Scientist: The target is Avd, a protein of bacterial diversity-generating retroelements, with the sequence MVELSRMEVRADDVIQYGYIAVKQFPKSEKFVLATRITDTMWELAALISSAIDAQYNSDKIKLMKEADRELRKLRIMVRNSMKLGFLPFKKYEHWSKLNDELGRMIGAWMRQISNRKG

The starting binder is a nanobody, numbered sequentially along its chain: QVQLVESGGGSVQAGGSLRLSCAASGYISSIKYMAWFRQAPGKGDERVAVILTKLDVANYADSVKGRFTISQDNAKNTVYLQMNSLKPEDTALYYCASSSRGLSRRSFDNWGQGTQVTVSS

Predicted complex (target, then binder):
């Protein structure tokens, strides 16, 4: 069973590692790609936190769908950071593992809530 | 247990500035996030700024971005909110809070008493 509090912890792990990862980007990319990445990570965490705080399951589901969309955007930027040579493969691999685990938790939670209507 | 004490609130004219302080004591090694929330009359709480203390990185509500700055002094275990270009809409009771876990409001487990900020037109 996936708990929202565990998702919150995983979102924190994504943010913390993401800041470590973007520190090594070329200075020019710190104003563009790194900023877009950090904004996306904060929005992802904010959506998960809002879902935890929401009163109704329908609002929680809506917020989690938005979180899943933000996570997809993050995955694209992280992969492209590696392909452009800004991010070594080992760091890309670790960051992707954190993102994938969060994605699995979001998906599992949404399935759990949908199945409980029966 | 973490104790938080705010100071620096007051009255200013629109366009003015204020700096709020939040001193932390007790089990401060548990703190992961420090944040400023505000509550205006007839409205719910709004988190205006948050800092991830270990990495010294911050995030802001859209309503205050570019005008407010959260910062910390780790030697003094104190977090600050510099509020510039204040508007009447910023009038609220401002709370300092800490979280040992995450960013949800329920994860903020320690709160100060609040300090009033009043911005007159």
């Amino acid at each position: 069973m996936v708990e929202l509090s565990r998702m919150e912890v995983r979102a924190d792990d994504v943010i913390q590692y993401g800041y470590i990862a973007v520190k090594q980007f070329p200075k020019s990319e710190k104003f563009v790609l790194a900023t877009r990445i950090t904004d996306t990570m904060w929005e992802l965490a904010a959506l998960i936190s809002s879902a935890i705080d929401a009163q109704y399951n329908s609002d929680k589901i809506k917020l989690m769908k938005e979180a899943d969309r933000e996570l997809r955007k993050l995955r694209i930027m992280v992969r492209n950071s590696m392909k452009l040579g800004f991010l070594p493969f080992k760091k890309y691999e670790h960051w992707s593992k954190l993102n994938d685990e969060l994605g699995r938790m979001i998906g599992a939670w949404m399935r759990q809530i949908s199945n409980r209507k029966g | 247990q973490v104790q938080l004490v705010e100071s620096g609130g007051g009255s200013v004219q629109a366009g003015g500035s204020l700096r709020l302080s939040c001193a932390a004591s007790g089990y401060i090694s548990s703190i992961k996030y420090m944040a400023w929330f505000r509550q205006a009359p007839g409205k719910g709480d709004e988190r205006v700024a948050v800092i991830l203390t270990k990495l010294d990185v911050a995030n802001y509500a859209d309503s205050v971005k570019g005008r407010f700055t959260i910062s910390q002094d780790n030697a003094k275990n104190t977090v600050y909110l510099q509020m510039n270009s204040l508007k009447p809409e910023d009038t609220a009771l401002y709370y300092c809070a800490s979280s040992s876990r995450g960013l949800s409001r329920r994860s903020f487990d320690n709160w100060g008493q609040g300090t009033q900020v009043t911005v007159s037109s």

How does it sit on the target?

Colleague: Every structure and every effect of an edit described here comes from computation, not measurement. The nanobody lies against a helical surface of Avd. In CDR1, K32 forms a salt bridge with target D12, while Y33 hydrogen-bonds to D12 and rests against it and target W42. In CDR2, V50 and N59 also lean on W42, L55 meets target Q16, and V57 meets target Y19. CDR3 runs past target E8, S49, I52 and D53, making hydrogen bonds through both backbone and side chains.

Scientist: The first trial combines K32G, S104R and S107H. What happens?

Colleague: Computed binding drops sharply, and no reliable pose emerges. In the baseline, binder S104 and S107 both hydrogen-bond to target E8, and S104 fits against target S49 and I52. Larger residues may not fit there, and glycine cannot reproduce the salt bridge from K32 to target D12. The blame can't be assigned to any one edit.

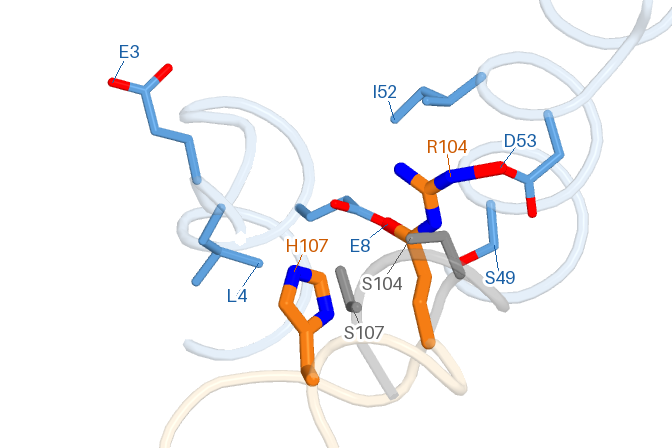
S104R and S107H near target E8, S49 and I52, with old side chains in gray, new ones in orange and target residues in blue. The close-ups each come from a single predicted structure, whose polar contacts are dashed; the text follows the consensus of the predictions, so the two can differ.

Scientist: What about G102T, L103F and R106K, all in CDR3?

Colleague: That design ranks far worse, with its placement uncertain. Originally G102 just grazes target E8, L103 lies on target W42 while its backbone bonds to E8, and R106 hydrogen-bonds to the backbone of target I52. Added bulk at 102 or 103 could displace the loop, though the edits aren't separated here.

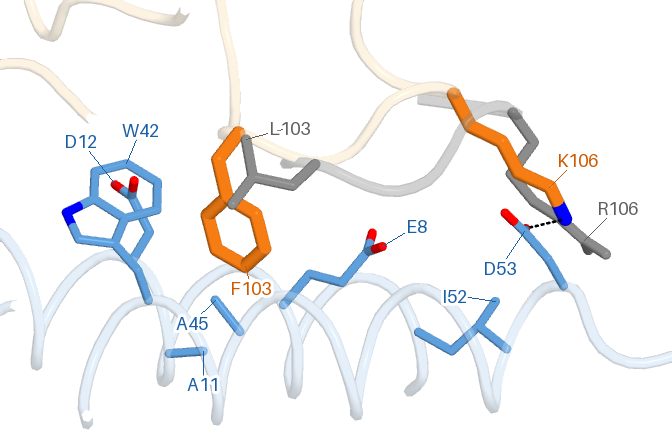
L103F and R106K with target E8, W42, A45 and I52.

Scientist: And Y33A with L55G and L103A?

Colleague: A large predicted loss, without a trustworthy pose. These edits strip away side chains that cover target D12, Q16 and W42, along with the hydroxyl that Y33 offers to D12. Lost packing is a plausible cause, but each edit's share is unknown.

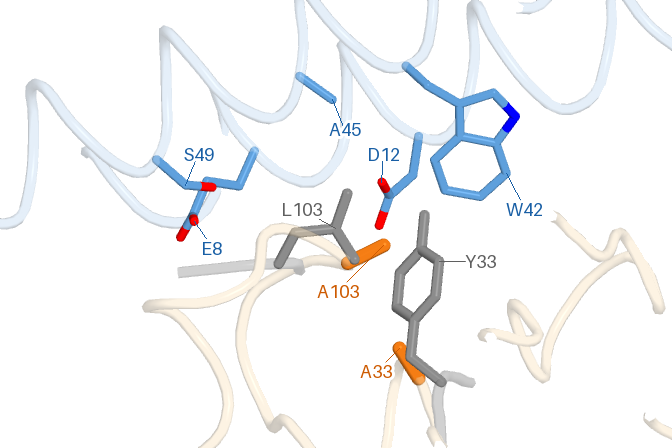
L103A and Y33A beside target E8, D12 and W42.

Scientist: How does L55Y do alone?

Colleague: It is a much poorer predicted binder. The CDR2 leucine sits against target Q16, and the tyrosine variant has no dependable placement to compare. The ring may be hard to accommodate with the neighboring binder residues as they are, but the contacts don't settle that.

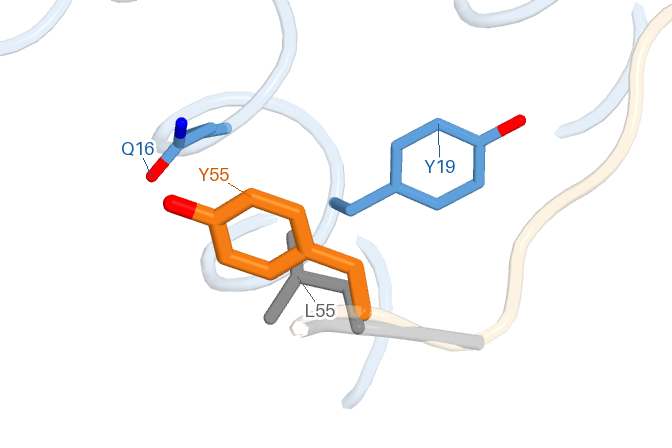
L55Y, laid onto the earlier design's pose, with target Q16 and Y19.

Scientist: What does G102K do?

Colleague: Computed binding goes down steeply, and the pose becomes uncertain. A lysine near acidic target E8 and D12 looks attractive on charge alone. But glycine takes little room and allows backbone angles that other residues resist, which may matter more in this loop.

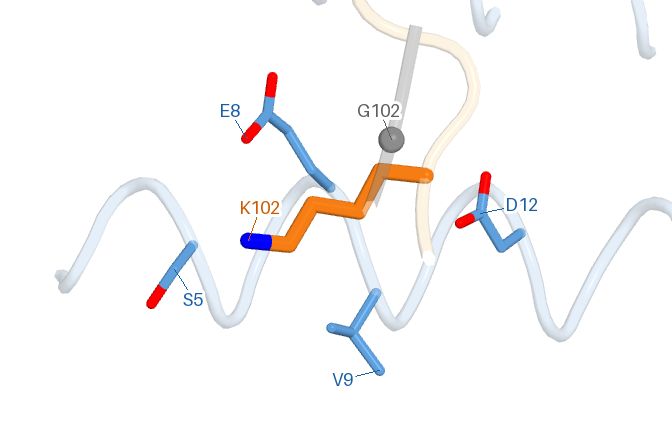
G102K among target S5, E8, V9 and D12.

Scientist: And G102H at the same position?

Colleague: It also underperforms badly in silico, but there is a pose to read. The histidine presses against target E8 and V9, and binder L55 picks up target Y19. Meanwhile binder L103 and S104 lose their backbone hydrogen bonds to E8, and S104 comes away from target I52. I infer that a side chain at 102 disturbs the loop, costing more than its own contacts return.

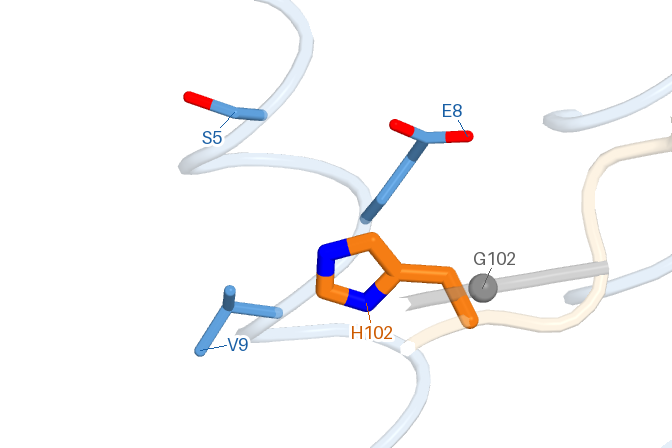
G102H next to target S5, E8 and V9.

Scientist: What comes of S104D?

Colleague: It ranks far below the baseline and finds no convincing pose. The serine donates a hydrogen bond to target E8 in a close fit beside S49 and I52. Aspartate is larger, normally can't donate that bond, and brings negative charge near target E8 and D53.

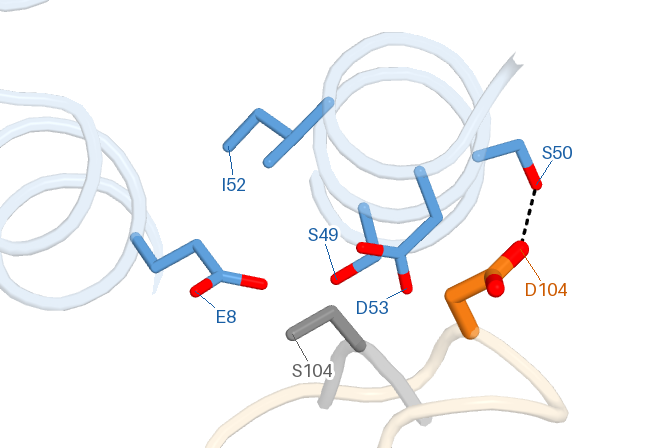
S104D with target E8, S49, I52 and D53.

Scientist: Back in CDR2, how does N59L fare?

Colleague: The predicted loss is large, and the binder's position is unresolved. N59 rests on target W42, and leucine would seem a reasonable partner for tryptophan. The position may need a polar group as well, although the starting contacts don't explain the result.

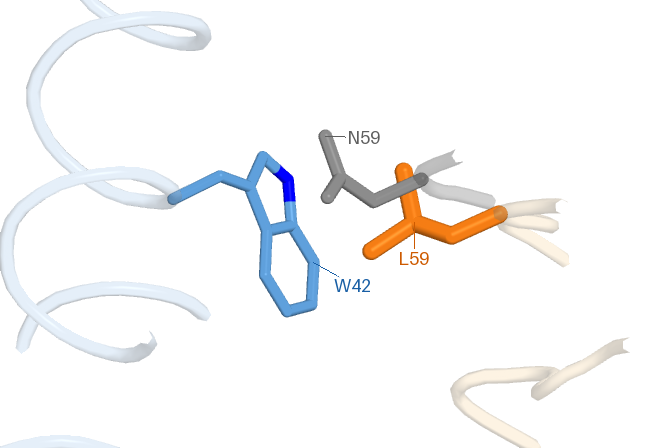
N59L beside target W42.

Scientist: Suppose S104A, R105F and R106Y go in together?

Colleague: The result is a far poorer predicted binder with no reliable pose. Alanine lacks the hydroxyl that bonds to target E8, and the aromatic rings replace flexible, positive side chains near target I52 and D53. Any of these changes could contribute.

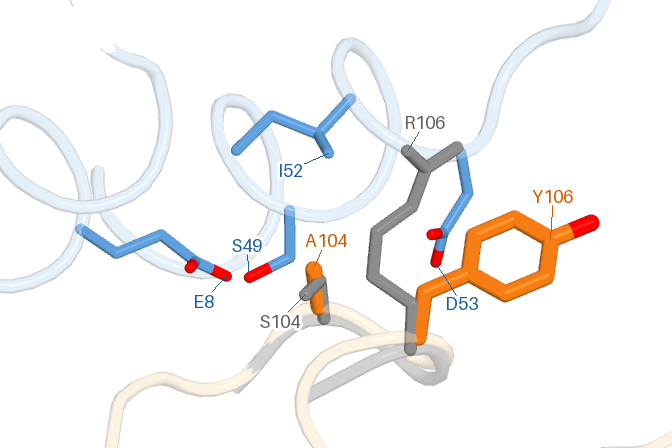
S104A and R106Y near target E8, S49, I52 and D53.

Scientist: What about Y33F, L52E and S107Y?

Colleague: Computed binding falls a long way, leaving the placement in doubt. Phenylalanine can't make the hydrogen bond from Y33 to target D12. Binder L52 only brushes target D12, I15 and Q16, but glutamate there would put like charges close together. Tyrosine at 107 replaces a compact partner of target E8 with a bulky one. All are plausible causes, and none is isolated.

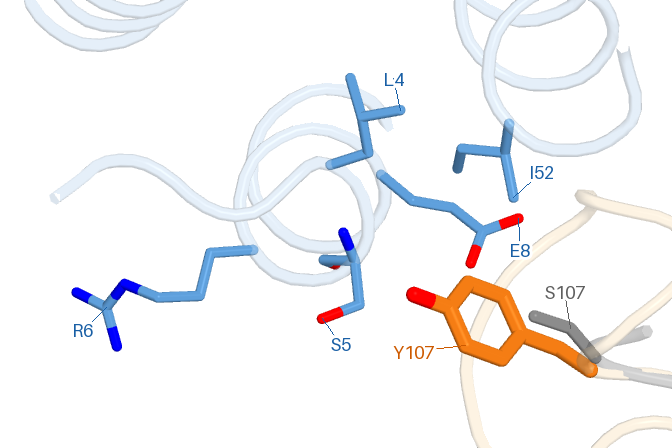
S107Y, laid onto the earlier design's pose, near target L4, S5, E8 and I52.

Scientist: How about the conservative edit S104T?

Colleague: It ranks far worse, again without a credible pose. Threonine keeps the hydroxyl and adds only a methyl branch. Together with the aspartate result, that suggests the space between target E8, S49 and I52 suits something as small as serine.

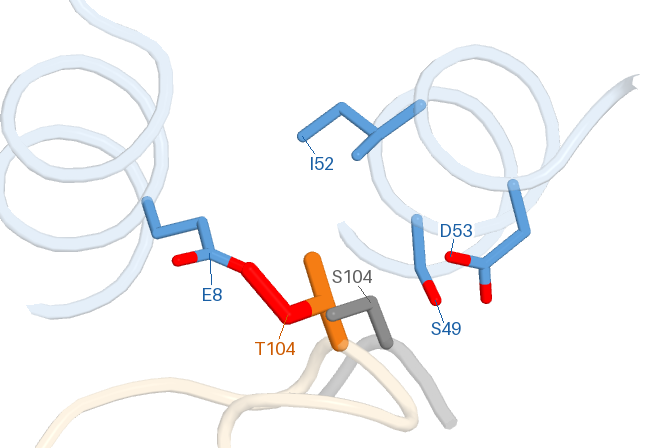
S104T amid target E8, S49, I52 and D53.

Scientist: What follows from R105D?

Colleague: A large predicted loss, with no firm placement. R105 bonds to target D53 through its backbone, which aspartate could do in principle. The likely trouble is swapping a positive charge for a negative one beside that acidic residue.

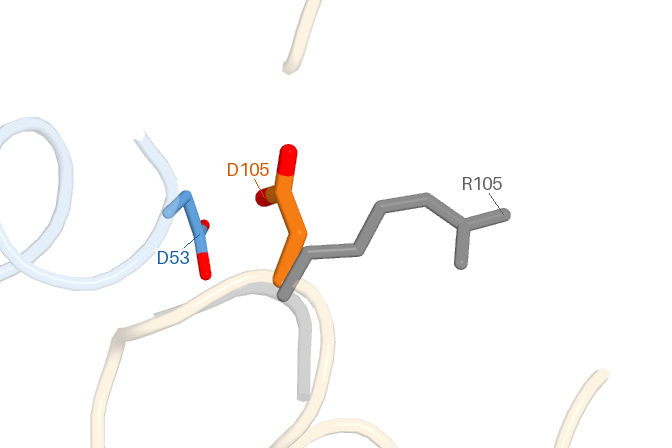
R105D next to target D53.

Scientist: And R105Y?

Colleague: It underperforms in silico, though less severely than the aspartate. The backbone hydrogen bond to target D53 survives, so the contacts don't account for the drop. A charge effect would fit both results, with positive preferred, neutral worse and negative worst.

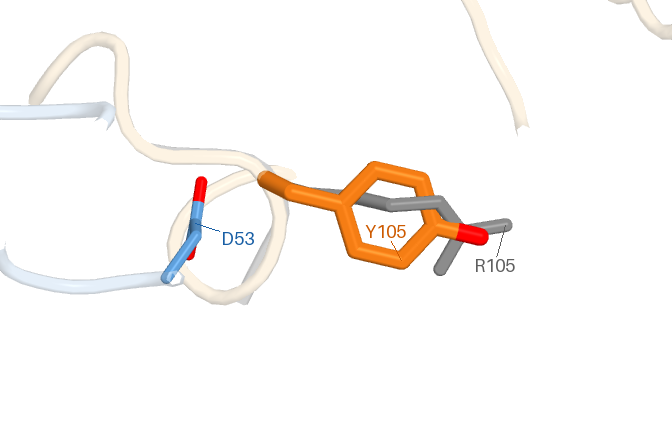
R105Y next to target D53.

Scientist: Moving one residue along, what does R106L give?

Colleague: Computed binding goes down. The arginine lies against target I52 and hydrogen-bonds to its backbone, whereas leucine only skims I52 and D53. Binder Y33 also loses its packing with target W42. Removing the like charge near target K60 apparently doesn't compensate. Nothing has been carried forward, so the starting design is still the baseline.

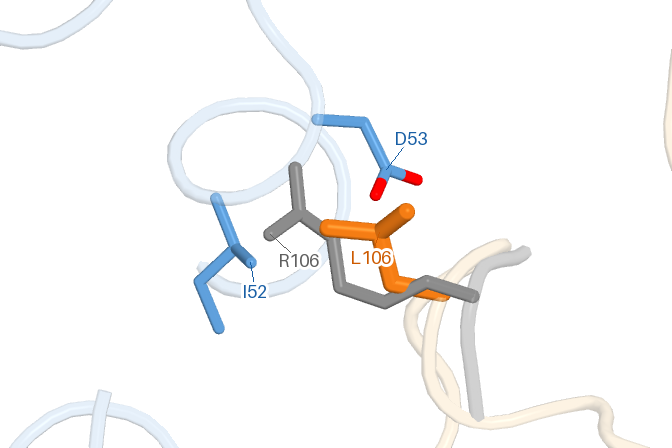
R106L with target I52 and D53.

Scientist: How do L55Y, V57A and N59Y do together?

Colleague: They rank far better, and this design becomes the baseline. Y59 keeps the contact with target W42, reaches A46 and hydrogen-bonds to E43, which leucine's side chain could not do. Y55 lies against target Y19 instead of Q16, and the smaller A57 still touches Y19. Elsewhere, binder L52 settles against Y19 and W42, and framework R47 hydrogen-bonds to target S49. Binder R106 loses its bond to the I52 backbone, but also its closeness to target K60.

L55Y alone was a large predicted loss, so its effect depends on its neighbors. Alanine may make room for the ring, or Y59 may supply the gain, and this trial can't distinguish the two.

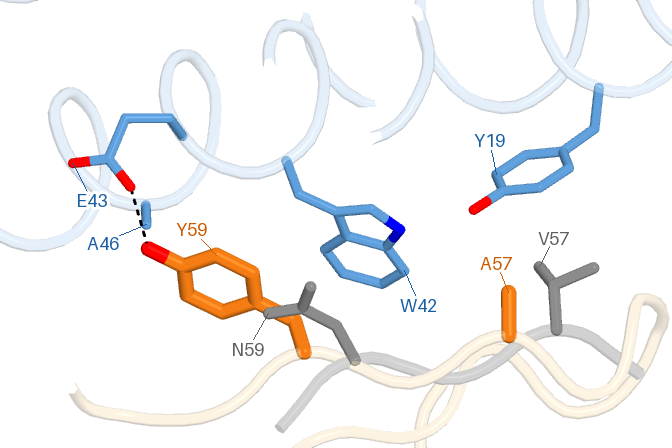
N59Y and V57A with target Y19, W42, E43 and A46.

Scientist: From that baseline, what does Y55F do?

Colleague: It is a better predicted binder, and the edit is kept. The tyrosine contacts target Y19, while phenylalanine spreads across Q16, Y19 and I20. The hydroxyl has no hydrogen bond to the target to give up, and removing it probably lets the ring sit more closely on this partly hydrophobic patch.

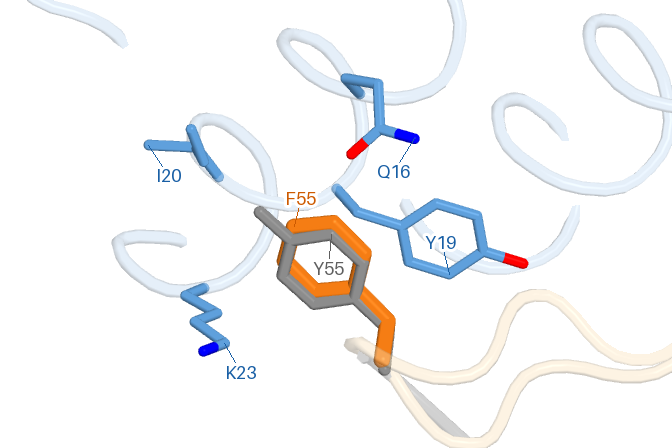
Y55F against target Q16, Y19, I20 and K23.

Scientist: And K32L on top of that?

Colleague: Computed binding goes up, so this edit is carried forward too. The salt bridge to target D12 disappears, and leucine nestles against D12 and Q16 instead. Binder G102 gains a backbone hydrogen bond to D12, and binder R101 now contacts target V9. Exposed salt bridges often contribute little because water competes for both charges. Here, removing the lysine may free D12 to pair with CDR3.

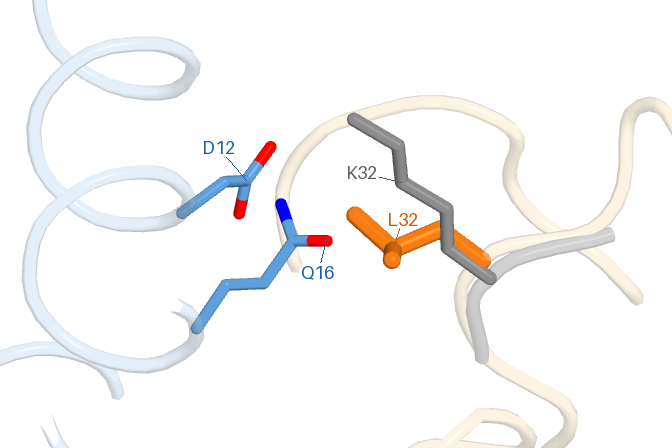
K32L beside target D12 and Q16.

Scientist: Which design is best overall?

Colleague: The one carrying K32L, L55F, V57A and N59Y, which ranks far better than the start and has a confidently predicted interface. Its sequence is QVQLVESGGGSVQAGGSLRLSCAASGYISSILYMAWFRQAPGKGDERVAVILTKFDAAYYADSVKGRFTISQDNAKNTVYLQMNSLKPEDTALYYCASSSRGLSRRSFDNWGQGTQVTVSS

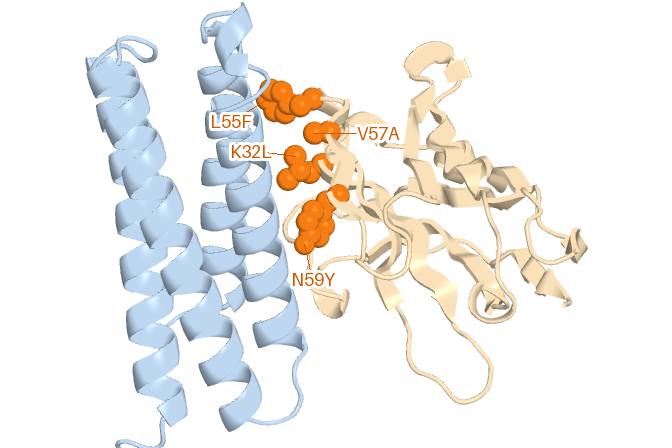
The whole final complex, with the target in pale blue, the binder in pale orange and the side chains that differ from the start as orange spheres.

Scientist: So what does this target want from a binder?

Colleague: The predictions favor broad packing around target W42 and Y19, with hydrogen bonds to the acidic residues nearby. Binder Y33, V50, L52, Y59 and L103 surround W42, and the two tyrosines also bond to target D12 and E43. With alanine at 57 and tyrosine at 59, position 55 prefers phenylalanine to tyrosine, covering target Q16, Y19, I20 and K23. In that setting, leucine at 32 does better than lysine.

In CDR3, the predictions favor the original residues: glycine at 102, serine at 104 and arginine at 105 and 106. The backbone of L103 and S104 and the hydroxyls of S104 and S107 engage target E8, while the R105 backbone holds target D53. They argue against added bulk at 102 or 104, negative charge near E8 and D53, and a lone leucine swap at 59. They also caution against judging a CDR2 edit apart from its neighbors.